Scientist: How does a small protein grip a surface where exposed greasy side chains sit among polar and charged ones? That is the problem posed by this site on a DUF6968 domain-containing protein from Sphingomonadaceae.

The target sequence is: MAGTGALPFVERVFEFDGGTLPVRFHTPVLQPGGEFRCYYCIEWPHGAKWKHACGLDGLQALILAMRSVHTLLIAHDLYSAGLLTWCDSADLDLPPAWPPYEPPSSD

The starting minibinder, 93 residues long, is: SSSNLTREEVKEIGERIAAKVEELLKEQGAKAKAELPPDPSFANLIEIEINYSKPPSMKEIWEGAKKVAGVVSKYFVSIELEPNKQVVVLIIR

Co-folded model of the target and the binder:
């Protein structure tokens, strides 16, 4: 479900299982509790998944949202199968895991 | 590549991490629980939900997240922040 900042401001469309996987980020929005919230949507073929990240400011919320997307995409079994890419590469060009991590072999 | 871990092995690793995180953050009243995602597409993913009995400020949650990063440094990780909890999402390999 989309929150107050439902209009997307950026997206990336990944190659996924012979089709596409759009991921859209929404403008981070200050919440009444003082945190910033960045909603995002991963448009999985079987159903769009809405999530959010919170932060001390909008930039932190956005960065954490991008890290969460990066983790979810790399964790998907089709990523390991070589079927989730961007620009035909396993390098998804998203903010890195925290802290540094040795990438898997591409056997 | 490494040998594949079973779901039980992933859960056991997650439970050990949750125990370490809970001890690390005990002064904040944190309780930590490891959960496997229900979607089988994420076989090596574990989520550690950290809930606080007295919700800290967002700044305090962020400082706690930095401490947690030290415990989980060998995994591919993201940390989700919320006003009264955080979720550490780990790829176990």
């Amino acid at each position: 479900m989309a929150g107050t900042g439902a209009l997307p401001f950026v997206e990336r469309v990944f190659e996924f299982d012979g089709g596409t996987l759009p991921v859209r980020f929404h403008t981070p929005v200050l919440q009444p509790g003082g945190e910033f919230r960045c909603y995002y949507c991963i448009e999985w073929p079987h159903g769009a998944k809405w999530k959010h990240a919170c932060g001390l400011d909008g930039l932190q919320a956005l960065i954490l949202a991008m890290r969460s997307v990066h983790t979810l995409l790399i964790a998907h079994d089709l990523y390991s199968a070589g079927l989730l890419t961007w620009c035909d590469s396993a390098d998804l060009d998203l903010p890195p895991a925290w802290p540094p991590y040795e990438p898997p072999s591409s056997d | 590549s490494s040998s594949n871990l079973t779901r039980e092995e992933v859960k056991e690793i997650g439970e050990r991490i949750a125990a370490k995180v809970e001890e690390l953050l005990k002064e904040q009243g944190a309780k930590a629980k490891a959960e496997l995602p229900p979607d089988p597409s994420f076989a090596n993913l574990i989520e550690i939900e950290i809930n606080y009995s007295k919700p800290p400020s967002m700044k305090e949650i962020w400082e706690g997240a930095k401490k947690v990063a030290g415990v989980v440094s060998k995994y591919f990780v993201s940390i989700e922040l919320e006003p009264n909890k955080q979720v550490v999402v780990l790829i176990i390999r």

Colleague: It has to cover the nonpolar patches while leaving polar groups a partner or access to water. Every effect here comes from comparing predicted complexes, so structures and outcomes alike are computed, not measured.

Scientist: What does F76→Q do in the binder's loop?

Colleague: It is predicted to boost binding, and this mutant becomes the current lead. The phenylalanine lies against target H70, T71, I74, A97 and Y101, whereas glutamine only grazes I74 and A97. The contacts don't explain why less packing helps.

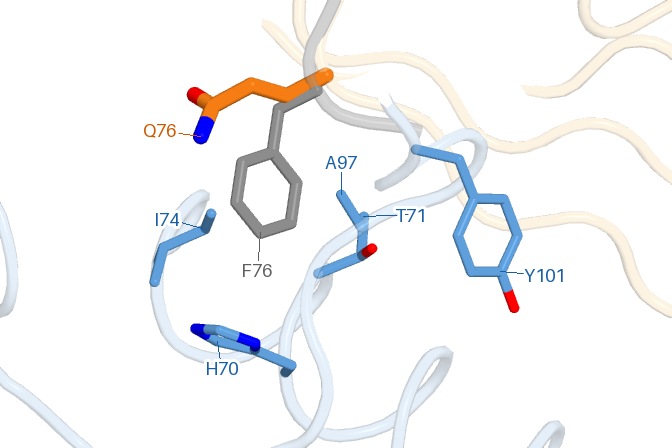
F76→Q beside target H70, T71, I74, A97 and Y101, with the old side chain gray, the new one orange and target residues blue. Each close-up shows one of several predicted models, with close polar atoms joined by dashes; the description keeps to bonds found in a majority of the models.

Scientist: And K66→F, in the second helix?

Colleague: That underperforms the current lead in silico. Lysine already rests on target W98, and the ring finds no further partner. Polar contacts appear elsewhere, so the cause of the loss is unclear.

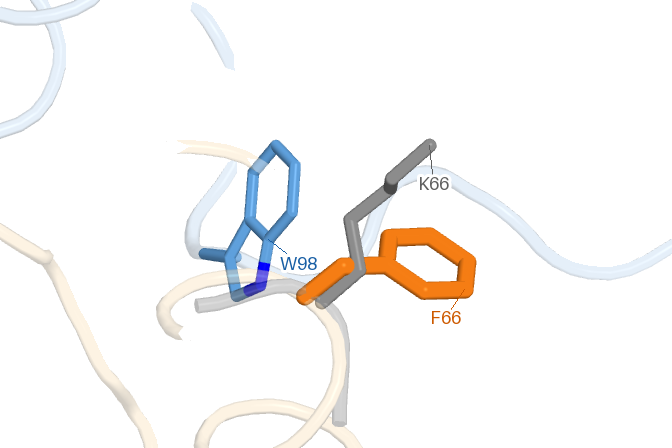
K66→F beside target W98.

Scientist: How about M58→L in that helix, with E80→D in the third strand?

Colleague: The pair is predicted to bind worse. Leucine keeps target E35 but trades G55 for L56. The shorter aspartate hydrogen-bonds to the target's C54 backbone, while binder S78 loses its hydrogen bond to target T71. Either swap could be responsible.

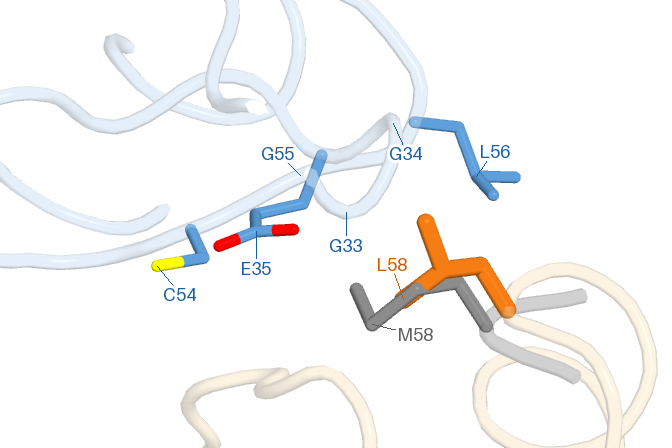
M58→L with target G33, G34, E35, C54, G55 and L56.

Scientist: What about I79→L in the third strand, plus P83→D in the following loop?

Colleague: Predicted binding drops sharply. Residue 79 leaves target W98 for L64 and a backbone bond with C54, and aspartate gives up the proline's contact with target E35. Binder S78 and E82 lose hydrogen bonds too, which suggests the strand settles into a less favorable position.

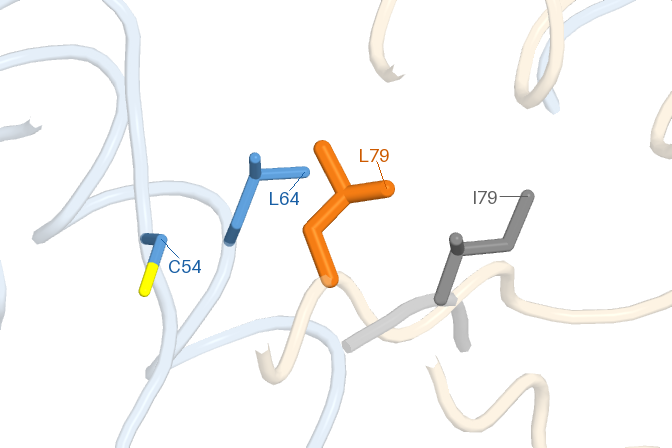
I79→L near target C54 and L64, with the old binder superimposed on the new pose.

Scientist: Take L45→I in the second strand and K59→N in the second helix.

Colleague: This mutant underperforms badly in silico. Residue 45 still meets target A75, and residue 59 still just brushes target L56. Such similar contacts leave the drop unexplained.

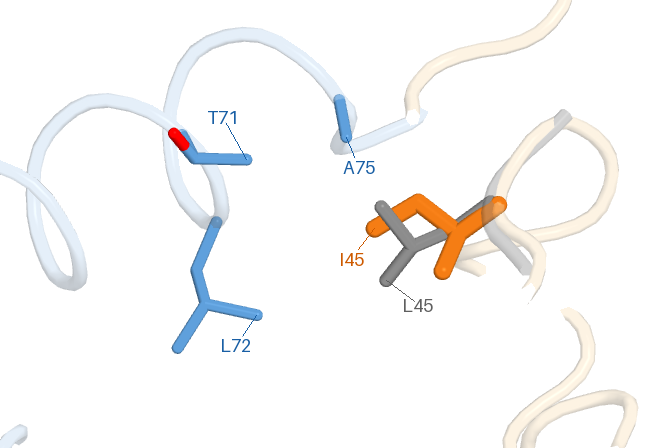
L45→I beside target T71, L72 and A75.

Scientist: What happens with methionine at two positions, F42→M and I79→M?

Colleague: Together they are predicted to diminish binding greatly. The binder's loop residue F42 nestles among target W44, L72, A75 and H76, and methionine loses L72. Residue 79 stays on target W98. Flexible chains may fill these spaces less snugly, though the two effects can't be separated.

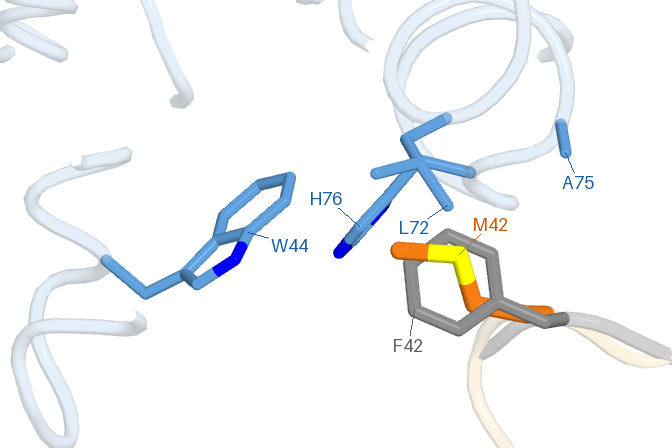
F42→M among target W44, L72, A75 and H76.

Scientist: And L45→F by itself?

Colleague: It is predicted to bind worse. The ring keeps target A75 and adds L72, but the extra reach brings no benefit. Leucine's shape may simply fit better against this target helix.

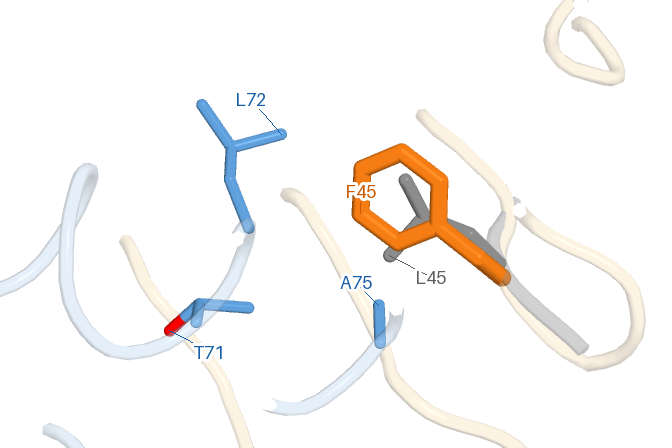
L45→F against target T71, L72 and A75.

Scientist: How do V77→F in the third strand and Q86→L in the fourth fare?

Colleague: They outperform the current lead in silico, and both are carried forward. Residue 77 still lies on target W98, now with an aromatic ring, and its backbone hydrogen bond moves from W98 to target T71. Binder Q76 also settles against target I74. Residue 86 has no lasting target contact before or after, although an indirect contribution remains possible.

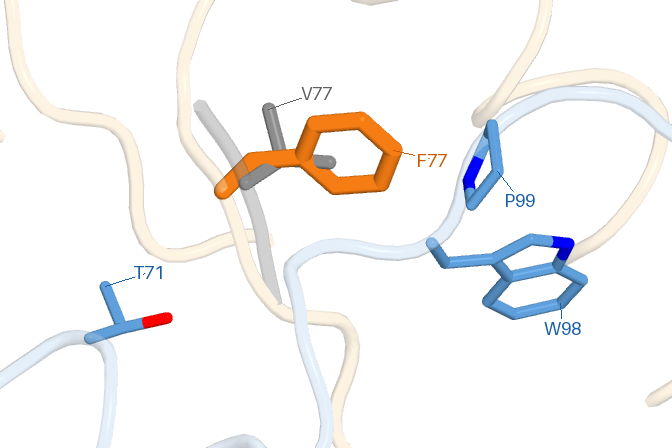
V77→F with target T71, W98 and P99.

Scientist: Suppose L45→R is combined with M58→F.

Colleague: The combination is predicted to diminish binding. Arginine adds target L72 to A75, and phenylalanine spreads from target E35 onto C54, G55 and L56. Placing a charge against nonpolar side chains could be costly, but the bulkier residue 58 might be at fault instead.

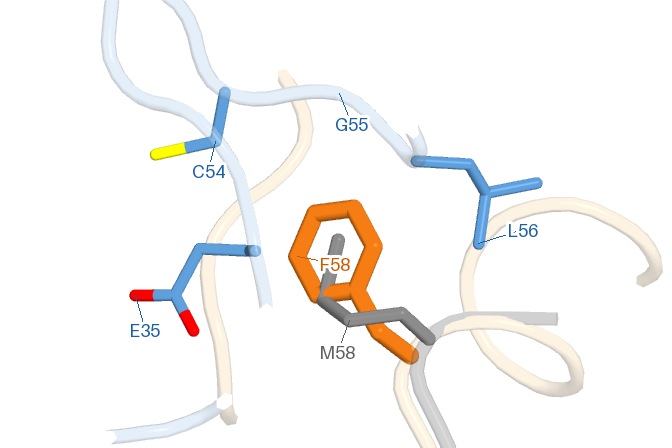
M58→F beside target E35, C54, G55 and L56.

Scientist: What of I46→V in the second strand with V87→F in the fourth?

Colleague: Predicted binding is essentially unchanged, so the current lead stays. Neither position holds onto the target in either form. Binder E80 gains hydrogen bonds to target Y40 and S68, while binder S78 loses its bond to target T71 and binder F42 leaves target L72. These shifts may cancel.

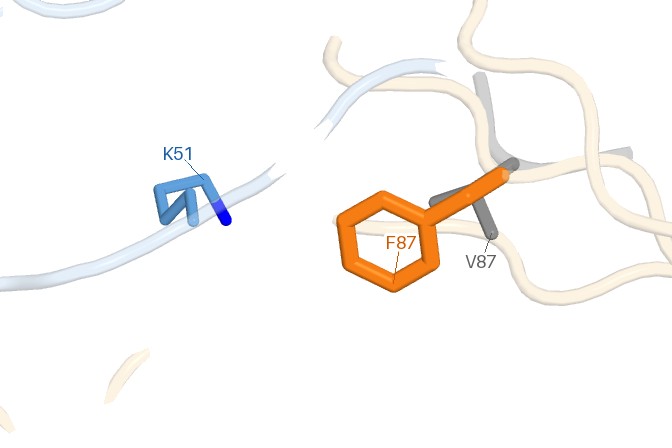
V87→F near target K51.

Scientist: And F42→V together with E82→Y, in the third strand?

Colleague: That mutant is predicted to bind far worse. Valine reaches only target A75, abandoning W44, L72 and H76. Tyrosine still leans on target H52 but lacks the glutamate's hydrogen bond to it. Both lost packing and a lost polar partner are plausible causes.

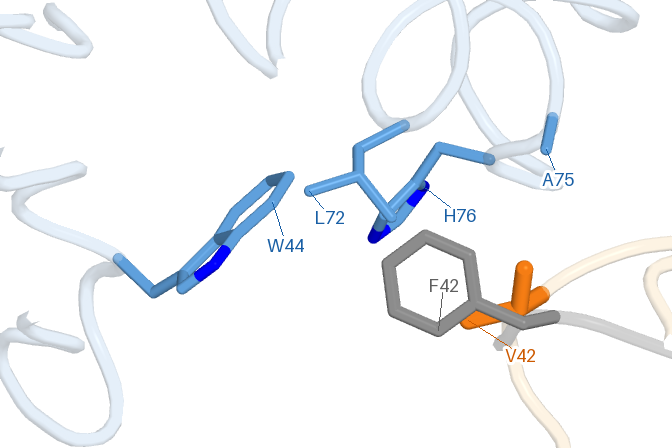
F42→V with target W44, L72, A75 and H76.

Scientist: What comes of E80→I with I91→G, in the fourth strand?

Colleague: In silico, it underperforms by a wide margin. Isoleucine cannot make the glutamate's salt bridge with target K51. Glycine removes the side chain covering target T71, I74 and A75, and may also loosen the strand. Binder S78 loses its bond to target T71 as well.

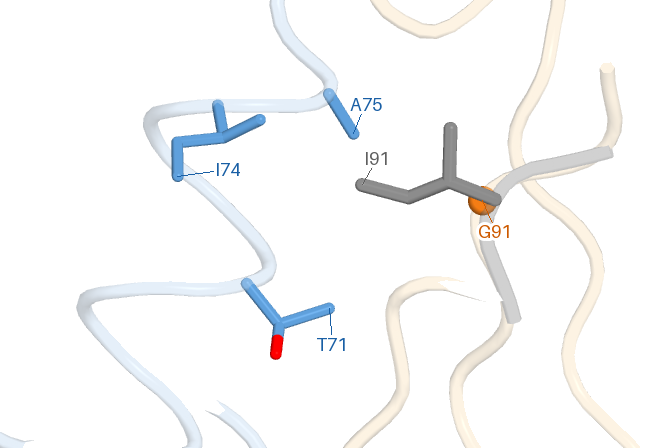
I91→G opposite target T71, I74 and A75.

Scientist: How does F42→Y do alongside I91→V?

Colleague: It comes out about level in silico, and neither swap is kept. Tyrosine loses target W44 but retains L72, A75 and H76, adding a hydrogen bond to the L72 backbone. Valine holds only target A75. Both may be tolerated, or one may offset the other.

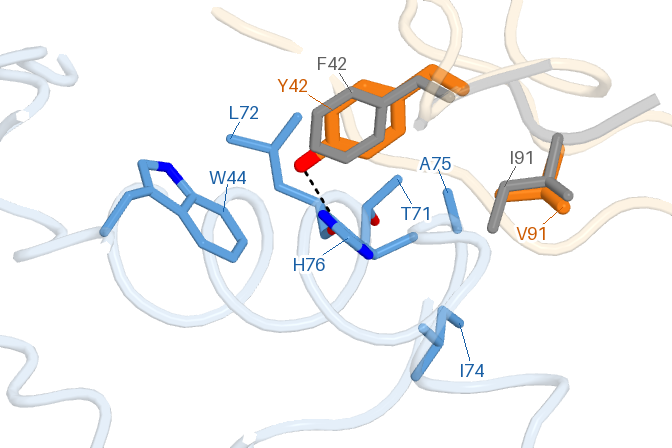
F42→Y and I91→V with target W44, T71, L72, I74, A75 and H76.

Scientist: What about the loop swap S41→N, with F77→E?

Colleague: Predicted binding is much worse, and the model cannot place the binder with confidence. In the current lead, S41 rests on target H76 and pairs backbones with target D77, while F77 covers target W98. A carboxylate could be a poor substitute for that ring, but there are no reliable new contacts to judge by.

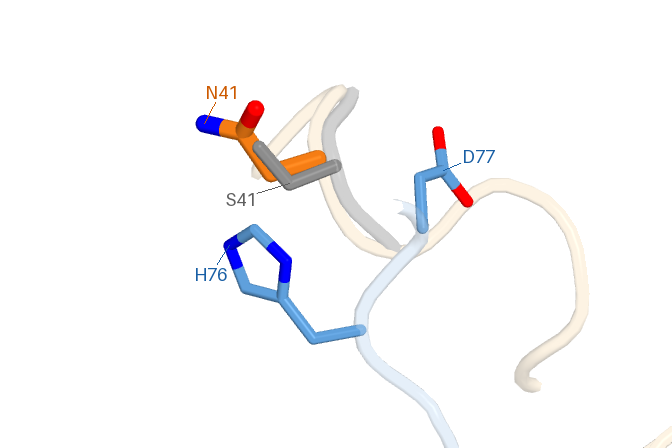
S41→N near target H76 and D77.

Scientist: And K66→Q with V89→F, in the fourth strand?

Colleague: This pair is predicted to bind better and becomes the current lead. Valine touches target T71, whereas phenylalanine extends to K51, S68 and L72. Binder E80 gains hydrogen bonds to target Y40 and S68, though binder F42 leaves target L72. Glutamine only skims target W98, where lysine has no steady contact by this stage. The ring may fill spare room, but neither swap is tested alone.

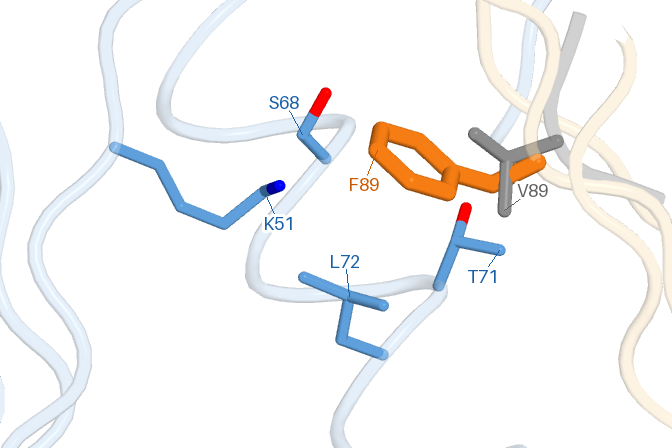
V89→F among target K51, S68, T71 and L72.

Scientist: What does E80→Q do on that background?

Colleague: It makes no real difference to predicted binding, so glutamate stays. Glutamine preserves the hydrogen bonds to target Y40 and S68 and adds one to the H52 backbone, while binder E82 loses its bond to target H52. Hydrogen bonding seems to matter more than charge here.

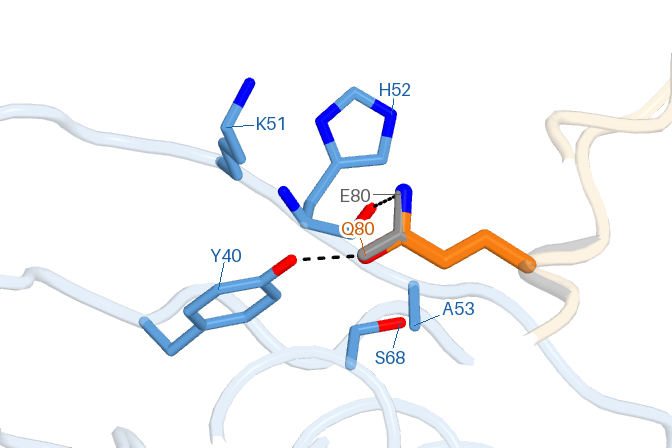
E80→Q with target Y40, K51, H52, A53 and S68.

Scientist: And L45→Y with F89→N?

Colleague: They are predicted to diminish binding. Tyrosine adds target L72 to A75, but asparagine gives up target K51, S68 and L72 and scarcely reaches T71. Binder E80 also loses its bonds to target Y40 and S68. That fits the ring at 89 supporting its neighbor, though the bulk at 45 may hurt too.

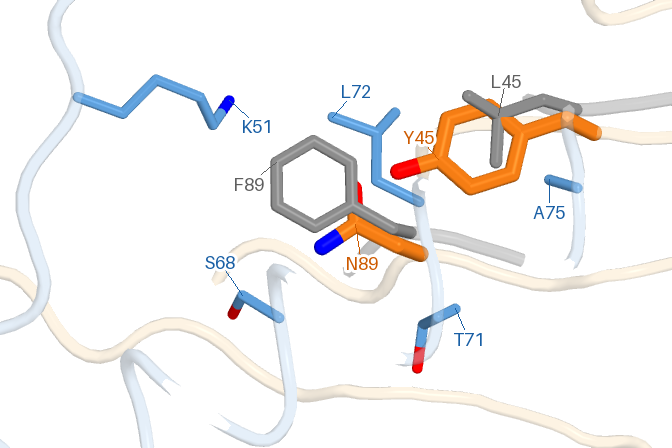
L45→Y and F89→N with target K51, S68, T71, L72 and A75.

Scientist: Which design is best overall?

Colleague: The one carrying K66→Q, F76→Q, V77→F, Q86→L and V89→F. It far outperforms the start in silico, with a confidently predicted interface.

Its sequence is: SSSNLTREEVKEIGERIAAKVEELLKEQGAKAKAELPPDPSFANLIEIEINYSKPPSMKEIWEGAQKVAGVVSKYQFSIELEPNKLVVFLIIR

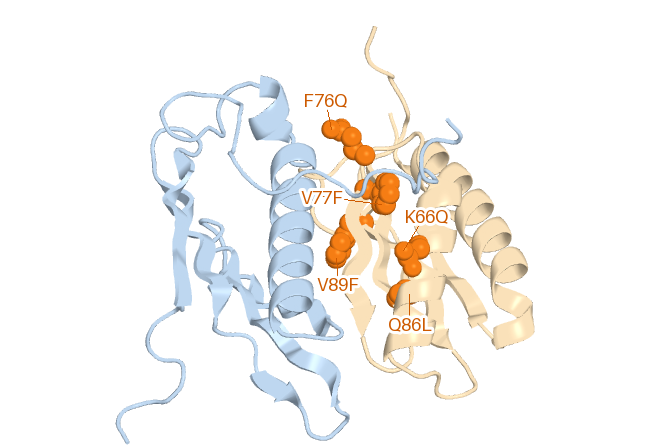
The final complex, with the target pale blue, the binder pale orange and side chains that differ from the start as orange spheres.

Scientist: So what does this target want from a binder?

Colleague: The predictions favor nonpolar cover for target W98, supplied by binder W62, A65, F77 and I79. Along the target helix spanning S68 to A75, they favor aromatic rings at binder positions 42 and 89, leucine at 45 and a branched nonpolar side chain at 91. The polar spots are matched by binder S78 at target T71, glutamate or glutamine at 80 for target Y40 and S68, and binder E82 at target H52.

The predictions disfavor phenylalanine at binder positions 45, 66 and 76. With less certainty, because these swaps come in pairs, they also argue against shrinking 42 or 89, glycine at 91, a charge at 77, and replacing M58 or I79. Touching more of the target does not reliably improve predicted binding, so each side chain needs the shape and polarity that suit its spot.